# Tuning a minibinder against a hemerythrin-like protein

The starting design is an 80-residue minibinder that lays four helices and a loop against a hemerythrin-like metal-binding protein. Structures and binding effects alike are computed by a model, not measured.

Target: MALMVWNDKFSVGVKELDDHHKKLVALVNELHDAMKVGKTKEIMDDIIARLTDYTKFHFLAEEKYMVKYSYPQYTQHKLEHDKFTEKVLQFQKDLKDGKFAISMEIMTFLKDWLINHISGSDKKYGPFFNEHGLK

Starting design: QVYAERLAEIVERGEAERASDEYLERTIRLAERYVRDLSGEDRERRREALESLGPPGDEPSWRRVLRALRRLRRERRRRQ

Predicted complex (target, then binder):
């Protein structure tokens, strides 16, 4: 089974947010496994919905701390979150329209986006949050 | 395996005929990426990072998908 493997190198230095990231990785792995073994559309749609909802919850948690501590790059970081949300809305339309490869498109996007966001933009806030006492 | 085989069958049976040219091209590019990722050349890179998760399926199944998609693209171009 090919899984996204959490590595401590991806820690952002904040336990709560690392726990969120681990949960997101687990949900992506759940979708991957469901696709691999050919689970029903209903099961895959449920996993996608849970992943989407958890991502929104996670974004709100990050943005709350960024506002609380006046994170200098908040606007740029929120723009990345907003672009993700826009893409998810487009995927929901494509899913309703029955696009024949939609599961492949969603899986690839979620994996790529999550990896790039956690390893890049999220890593940048760690030292700042730690300086303000959030660990 | 199962998803890729199912996808290949959908395209082979003509059930993807309504897809736009843009969507077909996008899907071909994704299938090409999956075939590359499932080759032996990128395996080591994937294991060392959070990006270790490979595509769901195997190389033969994704090559089948790619062949079916490329055939559809060729048939559309001939009809133009």
């Amino acid at each position: 089974m090919a899984l996204m493997v959490w590595n401590d190198k991806f820690s952002v230095g904040v336990k709560e947010l690392d726990d969120h990231h681990k949960k997101l990785v687990a949900l992506v792995n759940e979708l991957h496994d469901a696709m691999k073994v050919g689970k029903t559309k209903e099961i895959m749609d449920d996993i996608i919905a849970r992943l989407t909802d958890y991502t929104k919850f996670h974004f709100l948690a990050e943005e709350k701390y960024m506002v609380k501590y006046s994170y200098p790059q908040y606007t740029q970081h929120k723009l990345e979150h907003d672009k993700f949300t826009e893409k998810v809305l487009q995927f929901q339309k494509d899913l309703k329209d029955g696009k024949f490869a939609i599961s492949m498109e969603i899986m690839t996007f979620l994996k790529d986006w999550l990896i790039n966001h956690i390893s890049g933009s999220d890593k940048k806030y760690g030292p700042f949050f730690n300086e303000h006492g959030l660990k | 395996q199962v998803y890729a085989e199912r996808l290949a069958e959908i395209v082979e049976r003509g059930e993807a005929e309504r897809a736009s040219d843009e969507y077909l091209e996008r899907t071909i590019r994704l299938a090409e990426r999956y075939v590359r990722d499932l080759s032996g050349e990128d395996r080591e890179r994937r294991r060392e990072a959070l990006e270790s998760l490979g595509p769901p399926g195997d190389e033969p199944s994704w090559r089948r998908v790619l062949r079916a998609l490329r055939r559809l693209r060729r048939e559309r171009r001939r009809r133009q």

The binder's Leu7, Val11, Ala16 and Ala19 gather around the target's Phe100, while its Tyr3, Leu30, Tyr34 and Trp62 meet the target's Met104. Helix 3 reaches the target's His32 and amino terminus. Every variant changes the binder and is compared with the template, the best design so far.

## Helix 3 and the aromatic contacts

Changing proline 56 to aspartate scores far below the template. Pro56 rests against the target's His32, Met35 and Lys36, whereas the variant has no reliable pose. Even with a lysine nearby, a carboxylate probably sits poorly against methionine.

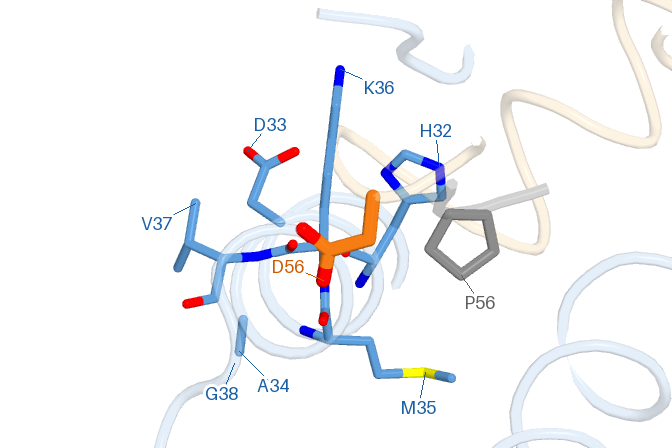
Proline 56 to aspartate, overlaid on the earlier pose near the target's His32, Met35 and Lys36, with the old side chain gray, the new one orange and target residues blue. Here and below, any dashes link polar atoms that lie close in one sampled model; the text follows the consensus of the predictions, so the two can differ.

Serine 61 to alanine, in helix 4, has a negative predicted effect. Neither residue steadily touches the target, but the pose shifts and contacts are traded elsewhere, suggesting an indirect cause.

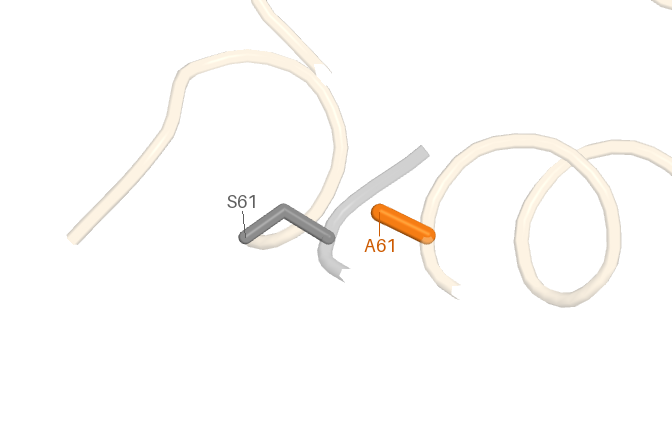
Serine 61 to alanine, with no target residue close enough to draw.

Tyrosine 3 to isoleucine underperforms heavily in silico. The helix 1 tyrosine lies against the target's Met35, Ser103 and Met104 and hydrogen-bonds to the Met104 backbone. Isoleucine has neither ring nor hydroxyl, which may be why the model cannot place this variant with confidence.

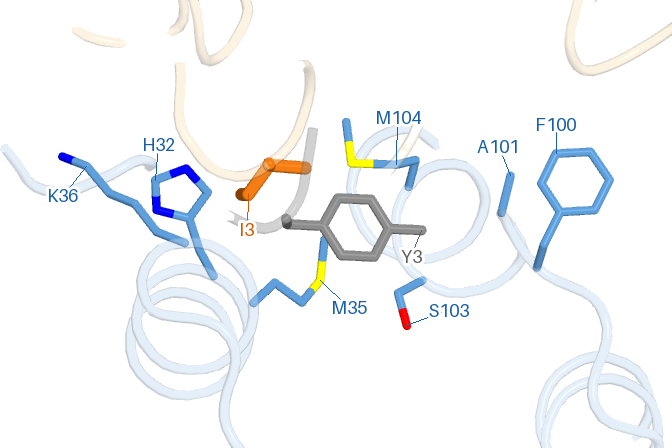
Tyrosine 3 to isoleucine, with the target's Met35, Ser103 and Met104.

Combining tyrosine 23 to lysine, arginine 33 to histidine and leucine 53 to isoleucine scores far below the template, with no dependable pose. Tyr23 hydrogen-bonds to the target's Ala101, Ile102 and Glu105, Arg33 forms a salt bridge with its Asp112, and Leu53 nestles among its Leu3, His32 and Met107. Disturbing any of these could be responsible.

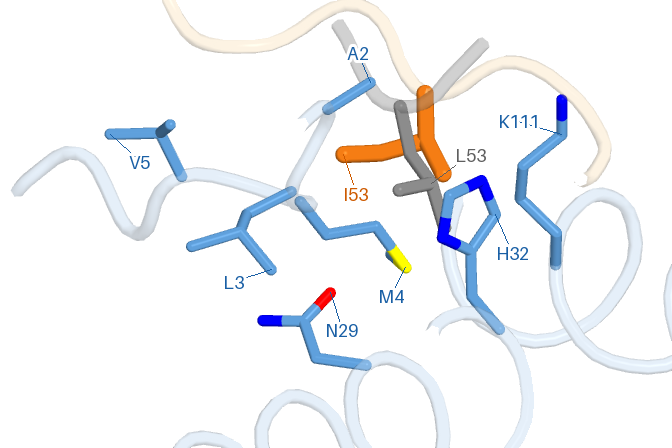
Leucine 53 to isoleucine, overlaid on the earlier pose near the target's Leu3, Met4, His32 and Lys111.

## Around the target's Phe100 and His32

Together, glutamate 9 to alanine, alanine 19 to leucine and proline 56 to leucine outperform the template in silico, and this variant replaces it. Position 9 has no steady target contact either way, and Leu19 offers the target's Phe100 a larger nonpolar partner. Leu56 keeps proline's contacts and adds the target's Met107. Fuller hydrophobic packing is a plausible reason, but the pose also shifts and no substitution can be credited alone.

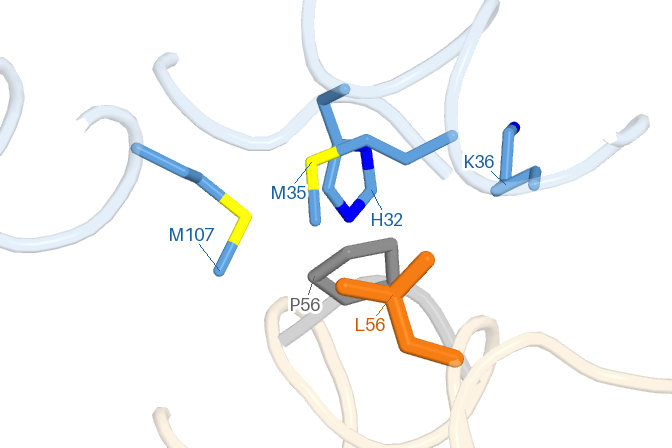
Proline 56 to leucine, with the target's His32, Met35, Lys36 and Met107.

For tyrosine 23 to methionine, the predicted effect is strongly negative, and no convincing pose emerges. In this template, Tyr23 leans on the target's Phe100 and hydrogen-bonds to the backbone there and at Ile102. A flexible, nonpolar methionine presumably cannot replace that combination of packing and polar contact.

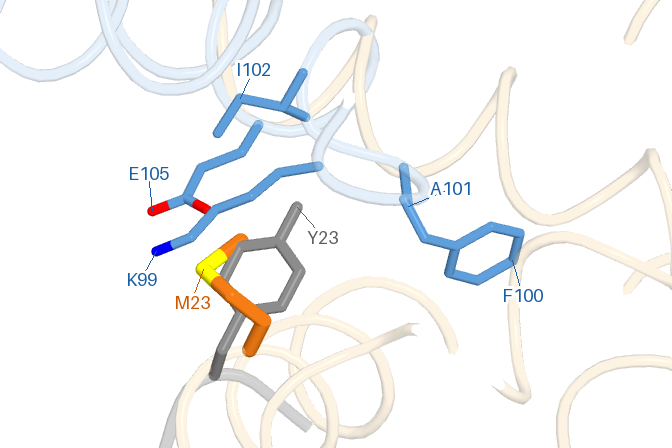
Tyrosine 23 to methionine, overlaid on the earlier pose near the target's Phe100, Ile102 and Glu105.

Glutamate 51 to glutamine also scores far below the template, leaving the pose uncertain. Glu51 touches only the target's Met1, which does little to explain the drop. Since the two side chains are similar in shape, the lost charge may matter.

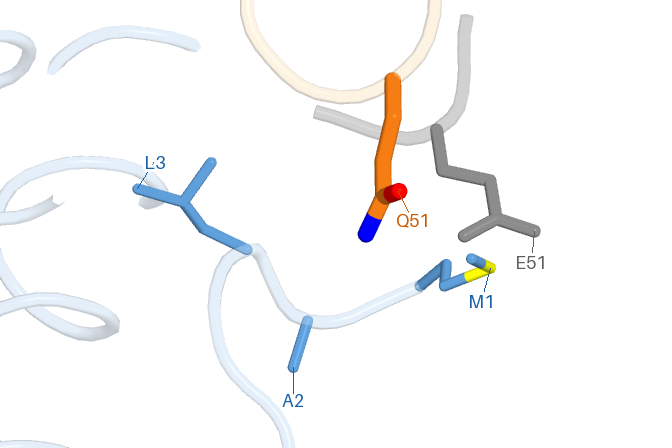
Glutamate 51 to glutamine, with the target's Met1, Ala2 and Leu3.

Isoleucine 10 to alanine scores above the template and is carried forward. Both residues touch the target's Phe100, while the binder's Tyr23 stops packing against that ring and loses its bond to the target's Ile102. The contacts do not explain the gain, though a smaller neighbor may give the ring more room.

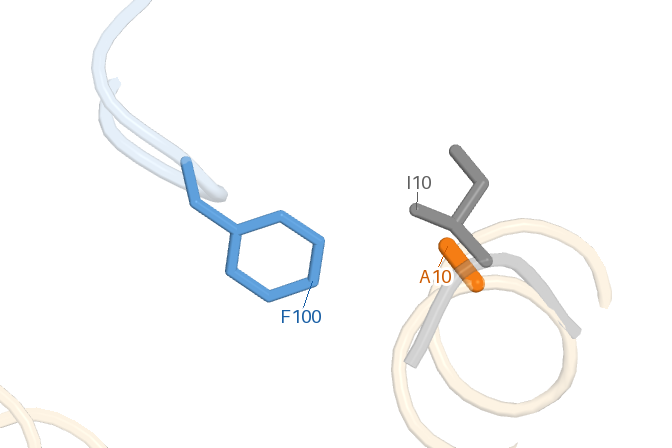
Isoleucine 10 to alanine, with the target's Phe100.

The predicted effect of serine 52 to leucine is strongly negative. The backbone hydrogen bond to the target's His32 survives, and leucine adds contacts with its Leu3, Met107 and Thr108. However, the binder's Leu30 and Leu56 lose hold of those last two residues, so the extra bulk seems to displace existing packing.

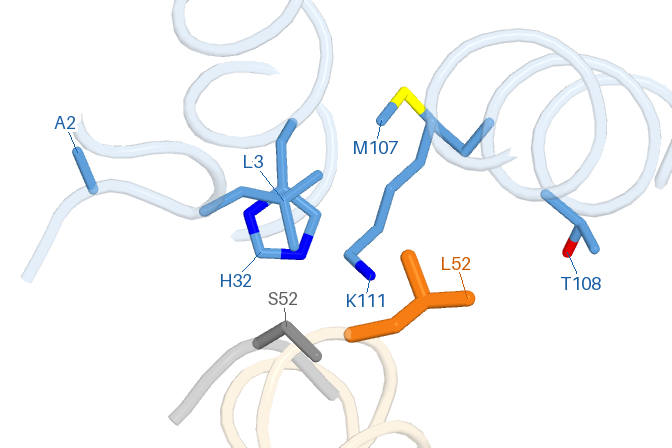
Serine 52 to leucine, with the target's Leu3, His32, Met107 and Thr108.

## Helix 2 and the target's amino terminus

Pairing glutamate 15 to histidine with glutamate 51 to tyrosine underperforms in silico. Loop position 15 still just grazes the target's Phe100, and position 51 still meets its Met1. The contacts offer no explanation, although two negative charges are gone.

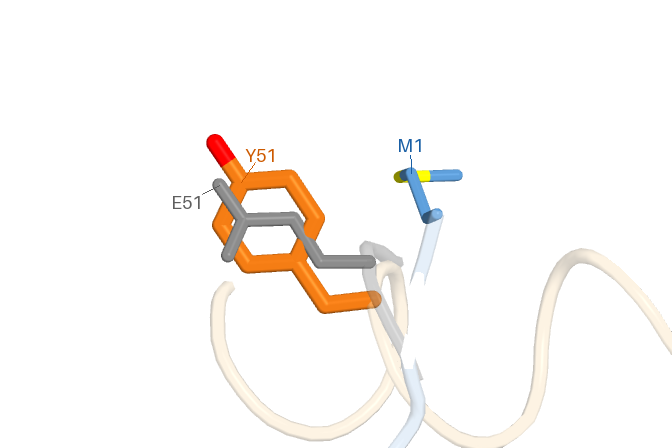
Glutamate 51 to tyrosine, with the target's Met1.

Tyrosine 34 to phenylalanine scores about level with the template, which stays in place. Hydrogen bonds to the target's Thr108 and Met104 backbone disappear, but the ring remains against Met104. Packing appears to matter more here than the hydroxyl.

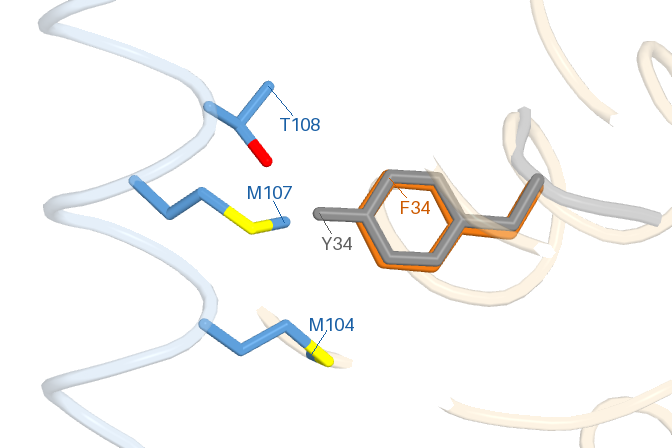
Tyrosine 34 to phenylalanine, with the target's Met104, Met107 and Thr108.

A variant with tyrosine 23 to tryptophan, arginine 26 to glutamate and leucine 53 to phenylalanine scores far below the template and cannot be placed reliably. Tryptophan lacks the hydroxyl of Tyr23, and Glu26 would put like charges together where Arg26 pairs with the target's Glu105. Leu53 by now only brushes the target's Met107. The three effects cannot be separated.

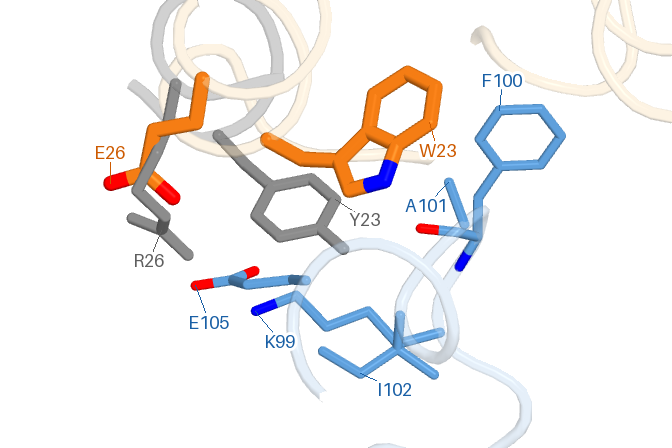
Tyrosine 23 to tryptophan and arginine 26 to glutamate, overlaid on the earlier pose near the target's Lys99, Phe100 and Glu105.

Glutamate 15 to arginine plus glutamate 51 to phenylalanine has a large negative predicted effect. Arg15 settles against the target's Phe100, and Phe51 reaches beyond its Met1 to Ala2 and Val5, so the contacts do not account for the loss. As in both earlier variants at position 51, the glutamate's charge is removed.

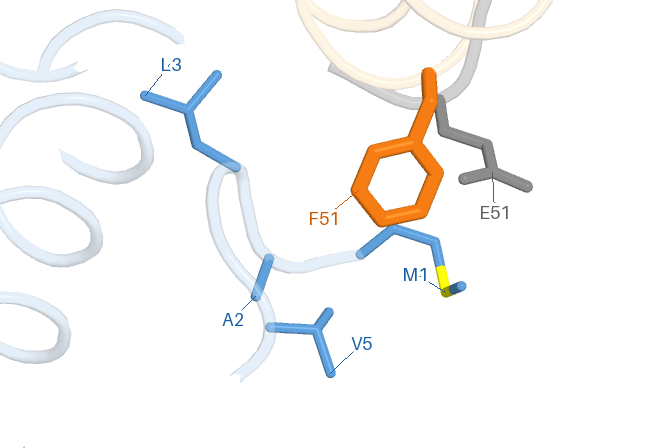
Glutamate 51 to phenylalanine, with the target's Met1, Ala2 and Val5.

## The binder's periphery and the target's Lys99 to Glu105

Valine 2 to threonine with serine 61 to alanine outperforms in silico and becomes the template. Neither position makes steady target contact, but the binder's Tyr3 gains a hydrogen bond to the target's Ser103. Ala61 alone was unfavorable in the starting design, so either Thr2 or the changed background may make the difference.

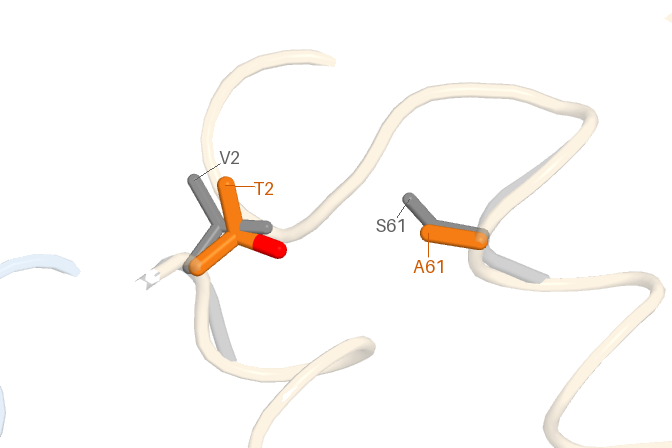
Valine 2 to threonine and serine 61 to alanine, with no target residue close enough to draw.

Leucine 7 to phenylalanine with tyrosine 34 to phenylalanine scores far below this template. Phe7 keeps the target's Phe100 and Ala101 and extends to its Met104, while Phe34 again loses its hydrogen bonds. Because Phe34 alone was roughly neutral in the previous template, crowding by Phe7 is the likelier cause.

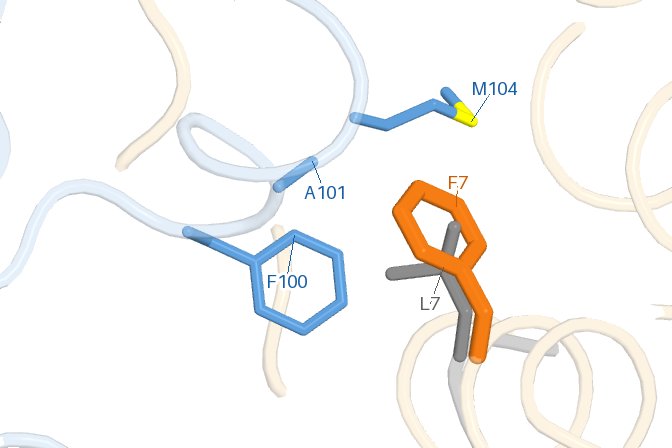
Leucine 7 to phenylalanine, with the target's Phe100, Ala101 and Met104.

The predicted effect is sharply negative for tyrosine 23 to leucine with arginine 26 to tyrosine. Leu23 loses the hydrogen bond to the target's Phe100 backbone and only skims the surface. Tyr26 touches the target's Glu105 but cannot form a salt bridge. Either loss could contribute.

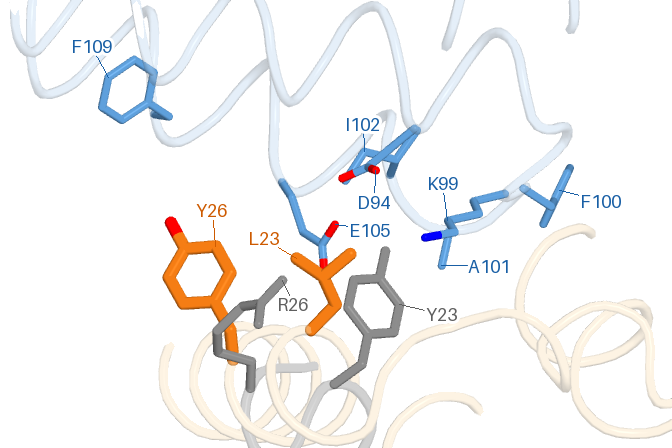
Tyrosine 23 to leucine and arginine 26 to tyrosine, with the target's Lys99, Phe100 and Glu105.

Leucine 19 to isoleucine with proline 55 to tryptophan underperforms by a wide margin in silico. Ile19 still meets the target's Phe100, and Trp55 retains its His32 and Lys36, adding a hydrogen bond to the histidine. Elsewhere, contacts rearrange: the binder's Tyr3 leaves the target's Met35, and Ala10 leaves the target's Phe100. The new shapes may unsettle helix 1.

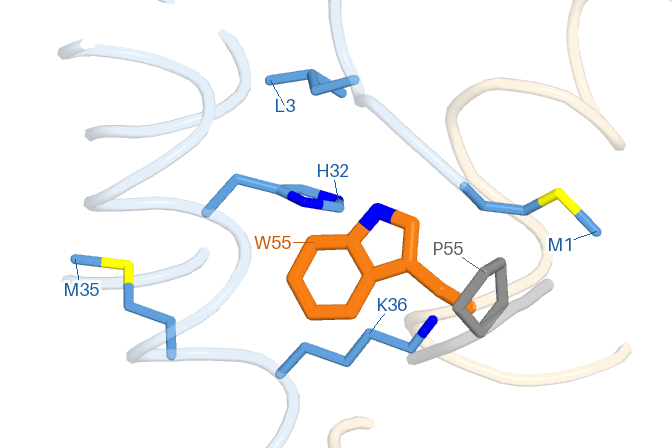
Proline 55 to tryptophan, with the target's His32, Met35 and Lys36.

## The interface as a whole

The best design carries Thr2, Ala9, Ala10, Leu19, Leu56 and Ala61. It scores far above the starting design, and its predicted interface is confident.

Final design: QTYAERLAAAVERGEAERLSDEYLERTIRLAERYVRDLSGEDRERRREALESLGPLGDEPAWRRVLRALRRLRRERRRRQ

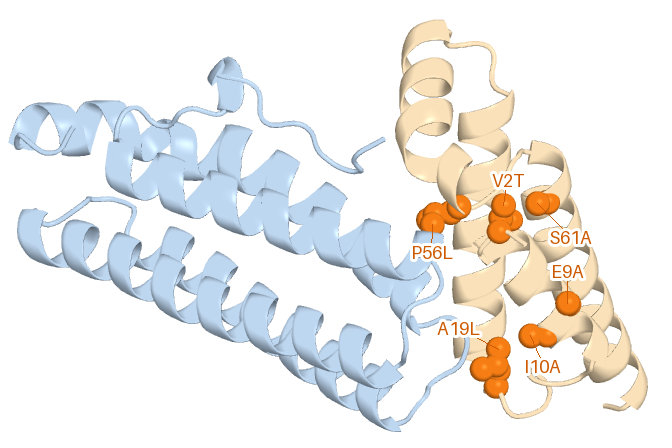
The final complex, with the target pale blue, the binder pale orange and side chains that differ from the start as orange spheres.

The predictions favor aliphatic side chains around the target's Phe100, with leucines at binder positions 7 and 19 and a small alanine at 10. They also favor nonpolar Leu56 against the target's Met35 and Met107, and an aromatic ring at 34 against its Met104, with the hydroxyl apparently optional. Tyr3 and Tyr23 supply both packing and hydrogen bonds, and every variant replacing either scores far lower. Arg26 and Arg33 complement the target's Glu105 and Asp112, though neither is tested alone, and Glu51 is preferred for reasons that remain unclear.

The predictions argue against aspartate at 56, bulk at 52 and, less certainly, large rings at 7 and 55. Against this target, extra contacts alone are a poor guide to predicted affinity.